# Nanobody designs against a carboxymuconolactone decarboxylase-like protein

The target was a carboxymuconolactone decarboxylase-like domain-containing protein from Agaricomycetes.

Target sequence: MPNSSSNEAAHKELYDAGIVMRRKVMGDAYVDNQLKQGVSDFMKPMQDLATEAAWGTIWTRPGLELKQRSLIVIALLASQGKEAELAGHIRGAVNNGATEIEIRETLLQTATYSGMPTGMVSFRVGDATIKKLKEEGKLP

Starting nanobody, numbered sequentially along the chain: QLQLVESGGGLVQAGGSMRLSCAASGSVEVLIMGWHRQAPGKQRELVAAIIDDSTYYDDSVKGRFTISRDNTKNTVYLQMNSLKVEDTAVYYCARLAASEDKPFYWGQGTQVTVSS

Folding the sequences together gives this model.
């Protein structure tokens, strides 16, 4: 990460694009809550990196639709056992137009390559998250 | 090859309305389009942005400004209502998305002056 003043404009441009994309994918309420809760001095560089590099640089690329990118992230998080992040990105996938069936099939596909215990954990997270989204009226 | 041309700025009384337009030519691979503004003595700041049908607004303009897109004209609009003196700035249309070949594009800017 460049820290020189000569790169300030470039970082701001990437950050601005990243914030817009992050809100599009994860939802305004989610982003607002995350930003208010905990940008300590220690955490700030990591949060800026994620916003600029992932959201501002990769999520903004053509070649994959936002839904496809969300399903890929779901598979990665499920295979790595990242439960809180998995729940968040399942919500993000629905925001990007993914159906309950597409999410279920993504988790099944991931389970066959990551092992049964990982698959069961990911399904419990998925089931709970899908149930909440139905209660919120975001899924039929 | 993306080119952005802003229009619609000028002088308006506080409480008034104004519509800015940004016509885009060249590449149509524009994921995030937005409006920034730079007030005297301040840094350029993002005011509003649009991806598909989703919009973002800075808190200072939420409820007063509306961004929209007309894909048939390849044009992005900023409708500004209930204008305040504090909205006085040069407004820039921009492509915000970093892409594999064209990270950012800016228009030349259009002056908006809100008089009391």
């Amino acid at each position: 990460m460049p820290n020189s003043s000569s790169n300030e404009a470039a970082h701001k441009e990437l950050y601005d694009a990243g914030i817009v994309m992050r809100r599009k994918v994860m939802g305004d309420a989610y982003v607002d809550n995350q930003l208010k809760q905990g940008v300590s001095d220690f955490m700030k560089p990591m949060q800026d990196l994620a916003t600029e590099a992932a959201w501002g640089t990769i999520w903004t690329r053509p070649g994959l639709e936002l839904k496809q990118r969300s399903l890929i992230v779901i598979a990665l998080l499920a295979s790595q056992g990242k439960e809180a992040e998995l729940a968040g990105h399942i919500r993000g996938a629905v925001n990007n137009g993914a159906t309950e069936i597409e999410i279920r099939e993504t988790l099944l596909q991931t389970a066959t390559y990551s092992g049964m215990p990982t698959g069961m954990v990911s399904f419990r997270v998925g089931d709970a998250t899908i149930k909440k989204l139905k209660e919120e009226g975001k899924l039929p | 090859q993306l080119q952005l041309v802003e229009s619609g700025g000028g002088l308006v009384q506080a409480g008034g309305s104004m519509r800015l337009s940004c016509a885009a030519s060249g590449s149509v691979e524009v994921l995030i389009m937005g409006w920034h503004r730079q007030a005297p003595g301040k840094q350029r700041e993002l005011v509003a942005a649009i991806i598909d049908d989703s919009t973002y607004y800075d808190d200072s303009v939420k409820g007063r400004f509306t961004i929209s897109r007309d894909n048939t004209k390849n044009t992005v609009y900023l409708q500004m209502n209930s204008l305040k003196v504090e909205d006085t700035a040069v407004y820039y249309c921009a492509r915000l998305a970093a892409s594999e070949d064209k990270p950012f594009y800016w228009g030349q800017g259009t002056q908006v002056t809100v008089s009391s």

Every structure and outcome described here was predicted by a model, and none was measured in an experiment.

## Design 1: I to L at position 51, F to Y at position 104

In the starting binder, the first parent sequence, I51 in CDR2 rested against target M21 and K24, and F104 in CDR3 against target E13 and L14. The design was predicted to bind far worse. It could not be placed reliably, so neither the altered branching nor the added hydroxyl could be singled out.

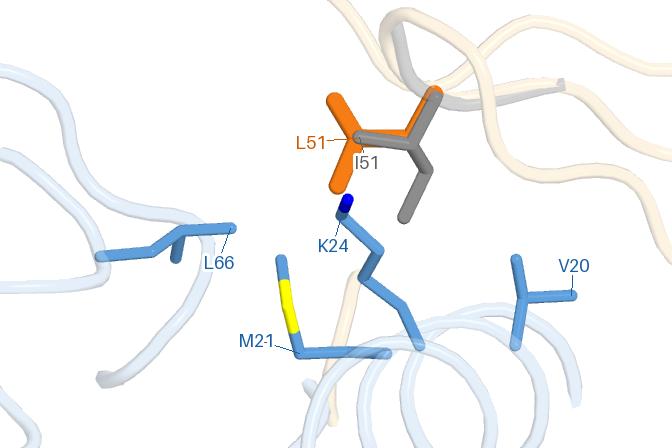
I to L at position 51 near target V20, M21 and K24, with the old side chain gray, the new one orange and target residues blue. The close-ups each come from a single predicted structure, whose polar contacts are dashed; a bond that most other predictions lack is treated as absent in the text.

## Design 2: I to L at position 32, A to L at position 49

Binder I32 in CDR1 and A49 in CDR2 both touched target V20. The modelled interface deteriorated sharply, leaving no dependable binding geometry. The leucines kept the patch hydrophobic, so their shape may have been the problem.

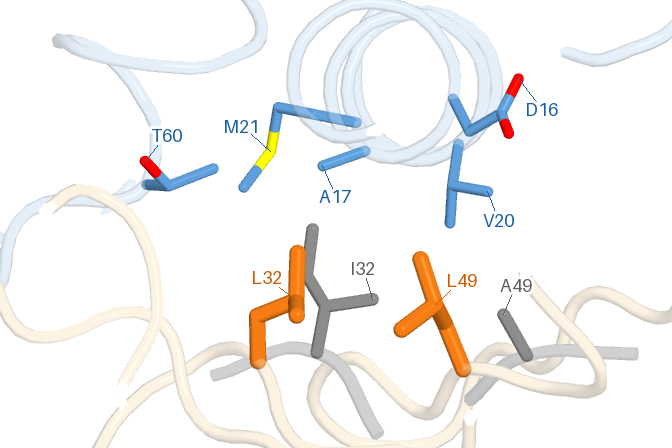
I to L at position 32 and A to L at position 49, around target A17, V20 and M21.

## Design 3: Y to R at position 56, L to Y at position 96

Binder Y56 in CDR2 lay against target V20 and R23, while L96 in CDR3 met target A17. A much weaker binder was expected. Its placement was uncertain, but arginine may have repelled target R23, or tyrosine crowded target A17.

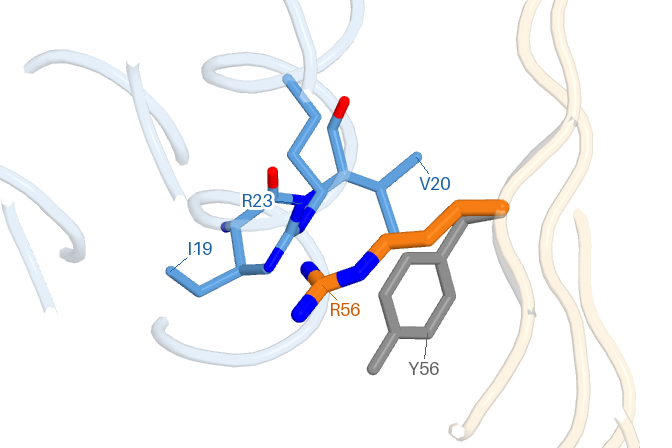
Y to R at position 56, beside target I19, V20 and R23.

## Design 4: A to V at position 49, A to Y at position 97

Binder A49 contacted target V20, and A97 in CDR3 grazed target A17 and T60. The changes were predicted to destabilize the complex greatly. No trustworthy contacts emerged, though the loop may have lacked room for tyrosine.

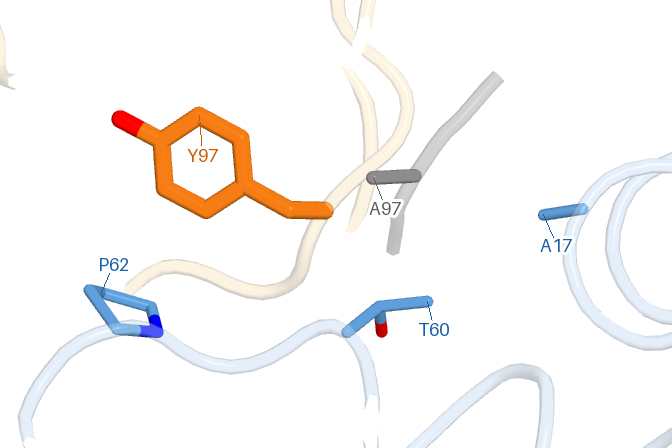
A to Y at position 97, near target A17, T60 and P62.

## Design 5: I to L at position 51, D to G at position 52

Binder I51 met target M21 and K24, and neighbouring D52 brushed the same lysine. Predicted binding was far worse, with no settled orientation. Glycine removed a negative charge near target K24 and may also have loosened CDR2.

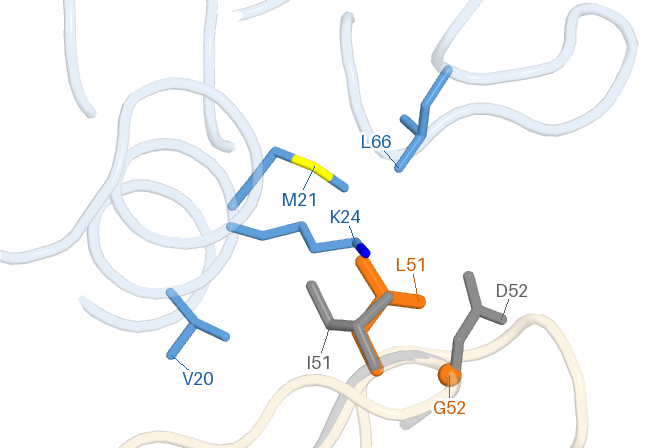
I to L at position 51 and D to G at position 52, near target M21 and K24.

## Design 6: I to L at position 32, S to T at position 54

Binder I32 touched target V20, and S54 in CDR2 hydrogen-bonded to target K24. This design was expected to be a weaker binder. Its contacts could not be established, leaving the cost of these conservative changes unexplained.

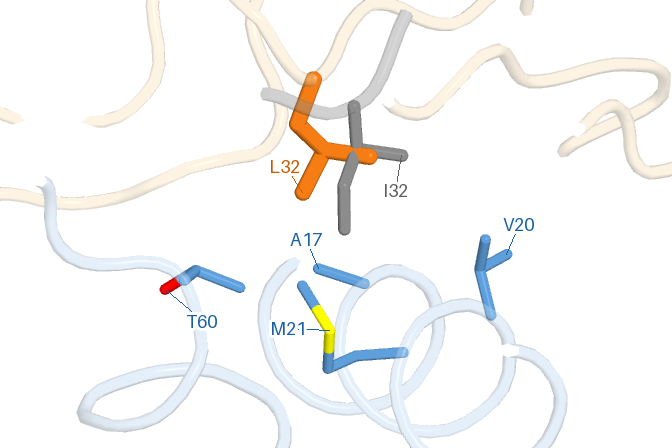
I to L at position 32, among target A17, V20 and M21.

## Design 7: A to F at position 49, A to N at position 98

Binder A49 touched target V20, while A98 in CDR3 sat against target T57 and made a backbone hydrogen bond to target T60. The modelled interface improved, and this design became the parent sequence.

The binder shifted, with F49 against target V20 and N98 only skimming target T60, R61 and P62. Binder F104 gained contact with target D16, but I32 and Y56 lost target V20, and I51 lost target M21. The benefit may have come from the overall repositioning, and neither change could be credited alone.

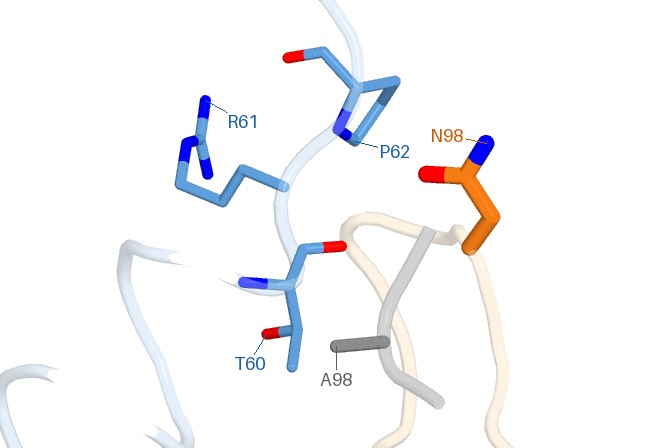
A to N at position 98, beside target T60, R61 and P62.

## Design 8: Y to N at position 56, L to I at position 96

Binder Y56 now leaned on target R23, and L96 on target A17 and M21. Compared with the new parent sequence, the design was predicted to bind far worse. No reliable arrangement emerged, possibly because asparagine could not replace the ring's broad contact with the arginine.

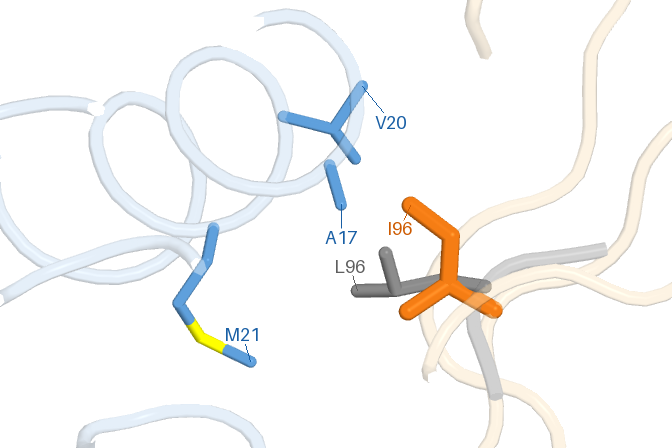
L to I at position 96, near target A17, V20 and M21.

## Design 9: F to Y at position 49, N to M at position 98

Binder F49 touched target V20, and N98 lightly met target T60, R61 and P62. Strong destabilization of the complex was predicted, and the binder's position became uncertain. A hydroxyl may have been costly beside the nonpolar valine, or methionine may have suited the interface edge poorly.

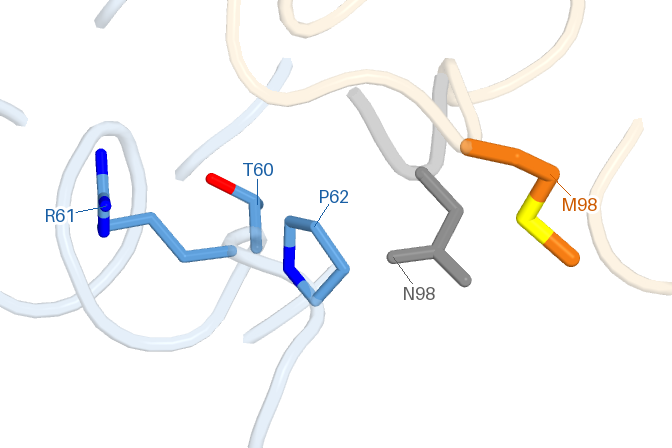
N to M at position 98, beside target T60, R61 and P62.

## Design 10: S to T at position 99, F to Y at position 104

In CDR3, S99 grazed target T60 and P62, while F104 lay against target E13, D16 and A17. The modelled interface deteriorated severely. No contacts could be trusted, but the tyrosine hydroxyl may have fitted poorly against the target helix.

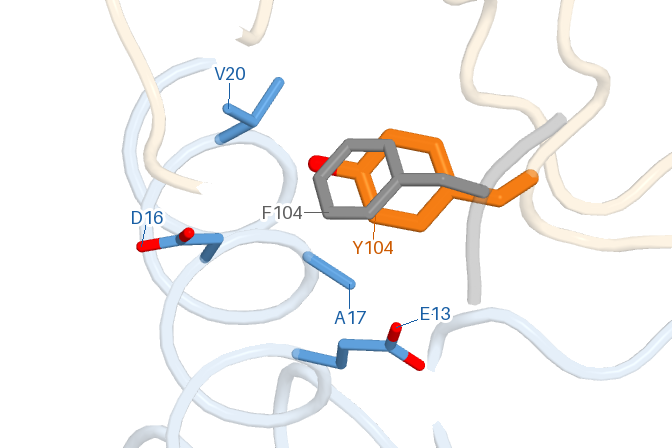
F to Y at position 104, near target E13, D16 and A17.

## Design 11: E to D at position 29, S to T at position 99

Binder E29 in CDR1 had no lasting target contact, and S99 brushed target T60 and P62. The design was predicted to bind better, and both changes entered the parent sequence.

Contacts at both positions stayed as they were and did not explain the gain, although framework L46 newly reached target V20. The tolerance of T99 here pointed to Y104 as the likelier liability in design 10.

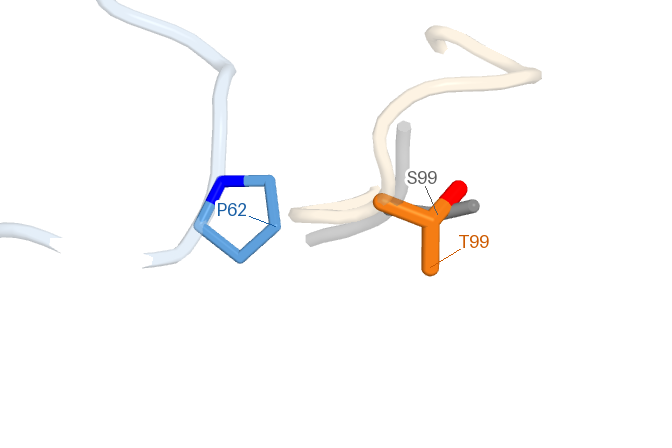
S to T at position 99, beside target P62.

## Design 12: D to W at position 52, N to L at position 98

Binder D52 now lay against target K24 in a salt bridge, while N98 skimmed target T60, R61 and P62. The result was expected to be a much weaker binder. It could not be positioned with confidence, plausibly because bulky, neutral tryptophan had replaced the lysine's charge partner.

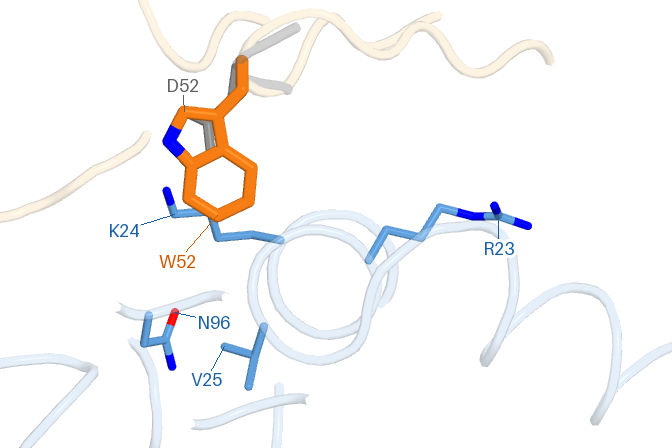
D to W at position 52, near target R23, K24 and V25.

## Design 13: F to A at position 49, I to L at position 51

Binder F49 touched target V20, and I51 met target V20, R23 and K24. The pair was predicted to destabilize the complex.

The binder shifted, leaving A49 on target V20 and L51 on target V20, M21 and K24. Binder I32 and Y56 regained target V20, and L31 reached target T60. However, binder I32, Q43 and L46 lost target K24, E8 and V20, respectively. This mixed exchange offered no clear explanation.

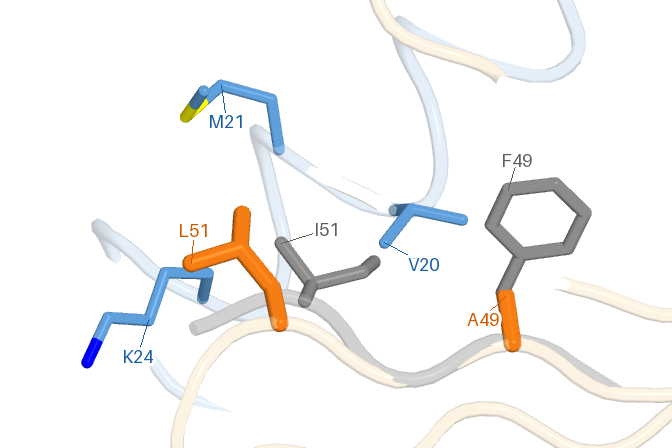
I to L at position 51 and F to A at position 49, near target V20, M21 and K24.

## Design 14: F to L at position 49, S to R at position 54

Binder F49 contacted target V20, and S54 now hydrogen-bonded to target D28. Far worse binding was predicted, without a dependable placement. Arginine may have been too long to replace serine's hydrogen bond, or leucine may have fitted the valine poorly.

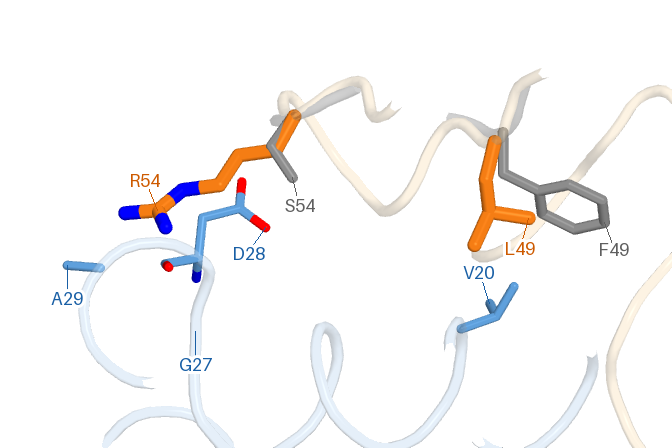
S to R at position 54 and F to L at position 49, with target V20 and D28.

## Design 15: Y to V at position 56, A to E at position 97

Binder Y56 rested on target I19 and R23, and A97 grazed target T60. The modelled interface deteriorated greatly.

Binder V56 kept only target R23, and E97 still made slight contact with target T60. Binder P103 gained target A17, but I51 lost target R23 and E100 lost its salt bridge to target R61. Reduced packing and the lost charge pair probably outweighed the gain.

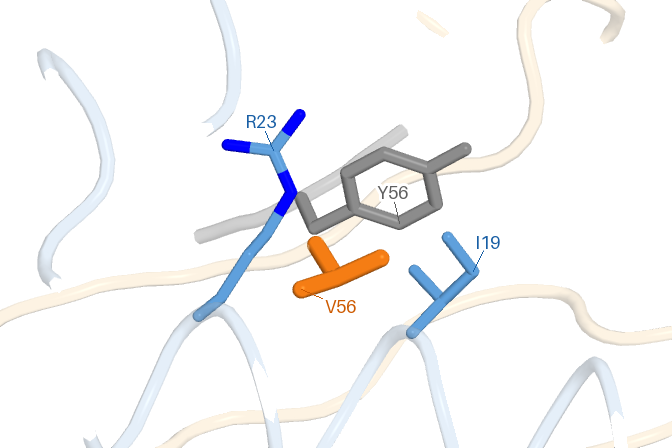
Y to V at position 56, beside target I19 and R23.

## Design 16: M to E at position 33, F to A at position 49

Binder M33 in CDR1 made no persistent target contact, while F49 touched target V20. The changes were predicted to stabilize the complex, and the design became the parent sequence.

Binder E33 also lacked a lasting contact, and A49 kept target V20. The binder shifted, bringing L31 onto target M21 and T60, and I32 onto target A17. Binder I32 and Q43 lost target K24 and E8, respectively, and H36 lost its hydrogen bond to target D16. Since A49 also appeared in design 13, the difference suggested an indirect benefit from E33, a penalty from L51, or both.

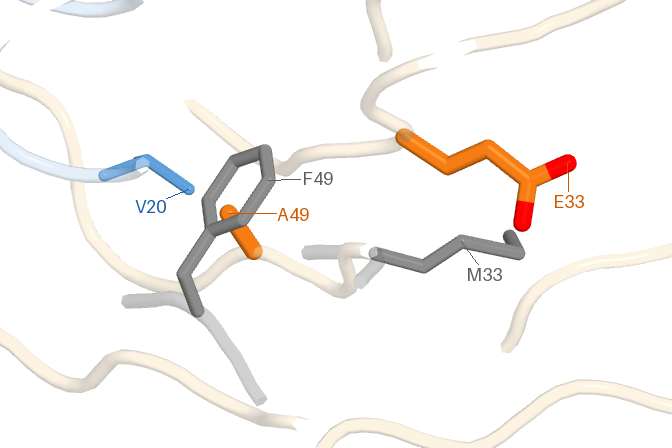
F to A at position 49 and M to E at position 33, with target V20.

## Design 17: L to T at position 96, F to K at position 104

Binder L96 now touched target T60, and F104 lay against target E13 and A17. A far weaker binder was expected, and its orientation was unresolved. Losing hydrophobic surface probably cost more than lysine could recover from the nearby glutamate.

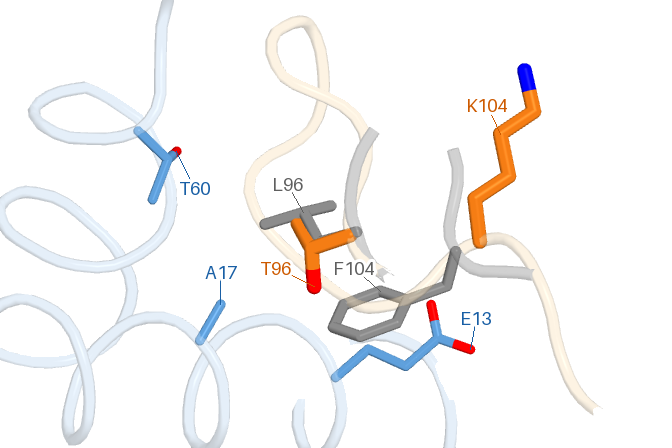
F to K at position 104 and L to T at position 96, near target E13, A17 and T60.

## The final sequence and what the target wanted

Design 16 was the best overall and was predicted to bind far better than the start, with moderate confidence in its interface. It carried E to D at position 29, M to E at position 33, A to N at position 98 and S to T at position 99. Position 49 had returned to alanine.

Final sequence: QLQLVESGGGLVQAGGSMRLSCAASGSVDVLIEGWHRQAPGKQRELVAAIIDDSTYYDDSVKGRFTISRDNTKNTVYLQMNSLKVEDTAVYYCARLANTEDKPFYWGQGTQVTVSS

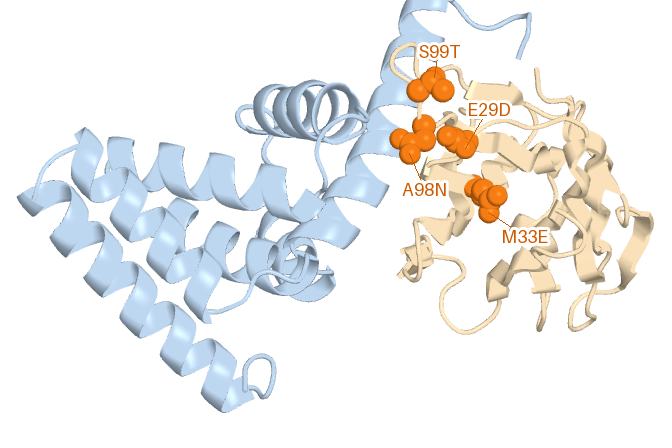
The final complex, with the target pale blue, the binder pale orange and side chains that differ from the start as orange spheres.

The predictions favored hydrophobic cover over the target's helical A17, V20 and M21, supplied by binder L31, I32, A49 and I51. They also favored aromatic rings, with binder Y56 against target V20 and R23, and F104 and W106 against target E13. Binder L96 and K102 met the target around T60. Polar partners completed the site: binder D52 and S54 engaged target K24, while framework R44 formed a salt bridge with target D16 and Q43 hydrogen-bonded to target E8.

The predictions disfavored leucine at binder position 32 or 51 and every tested replacement of D52, S54, Y56, L96, A97 or F104, although paired changes left individual blame uncertain. Position 49 followed no simple size rule, since alanine and phenylalanine each appeared in improved designs, whereas valine, leucine and tyrosine did not. Methionine and leucine at position 98 appeared only in designs predicted to bind far worse. Overall, the predictions favored preserving the central contacts and making polar changes at positions with little direct target contact.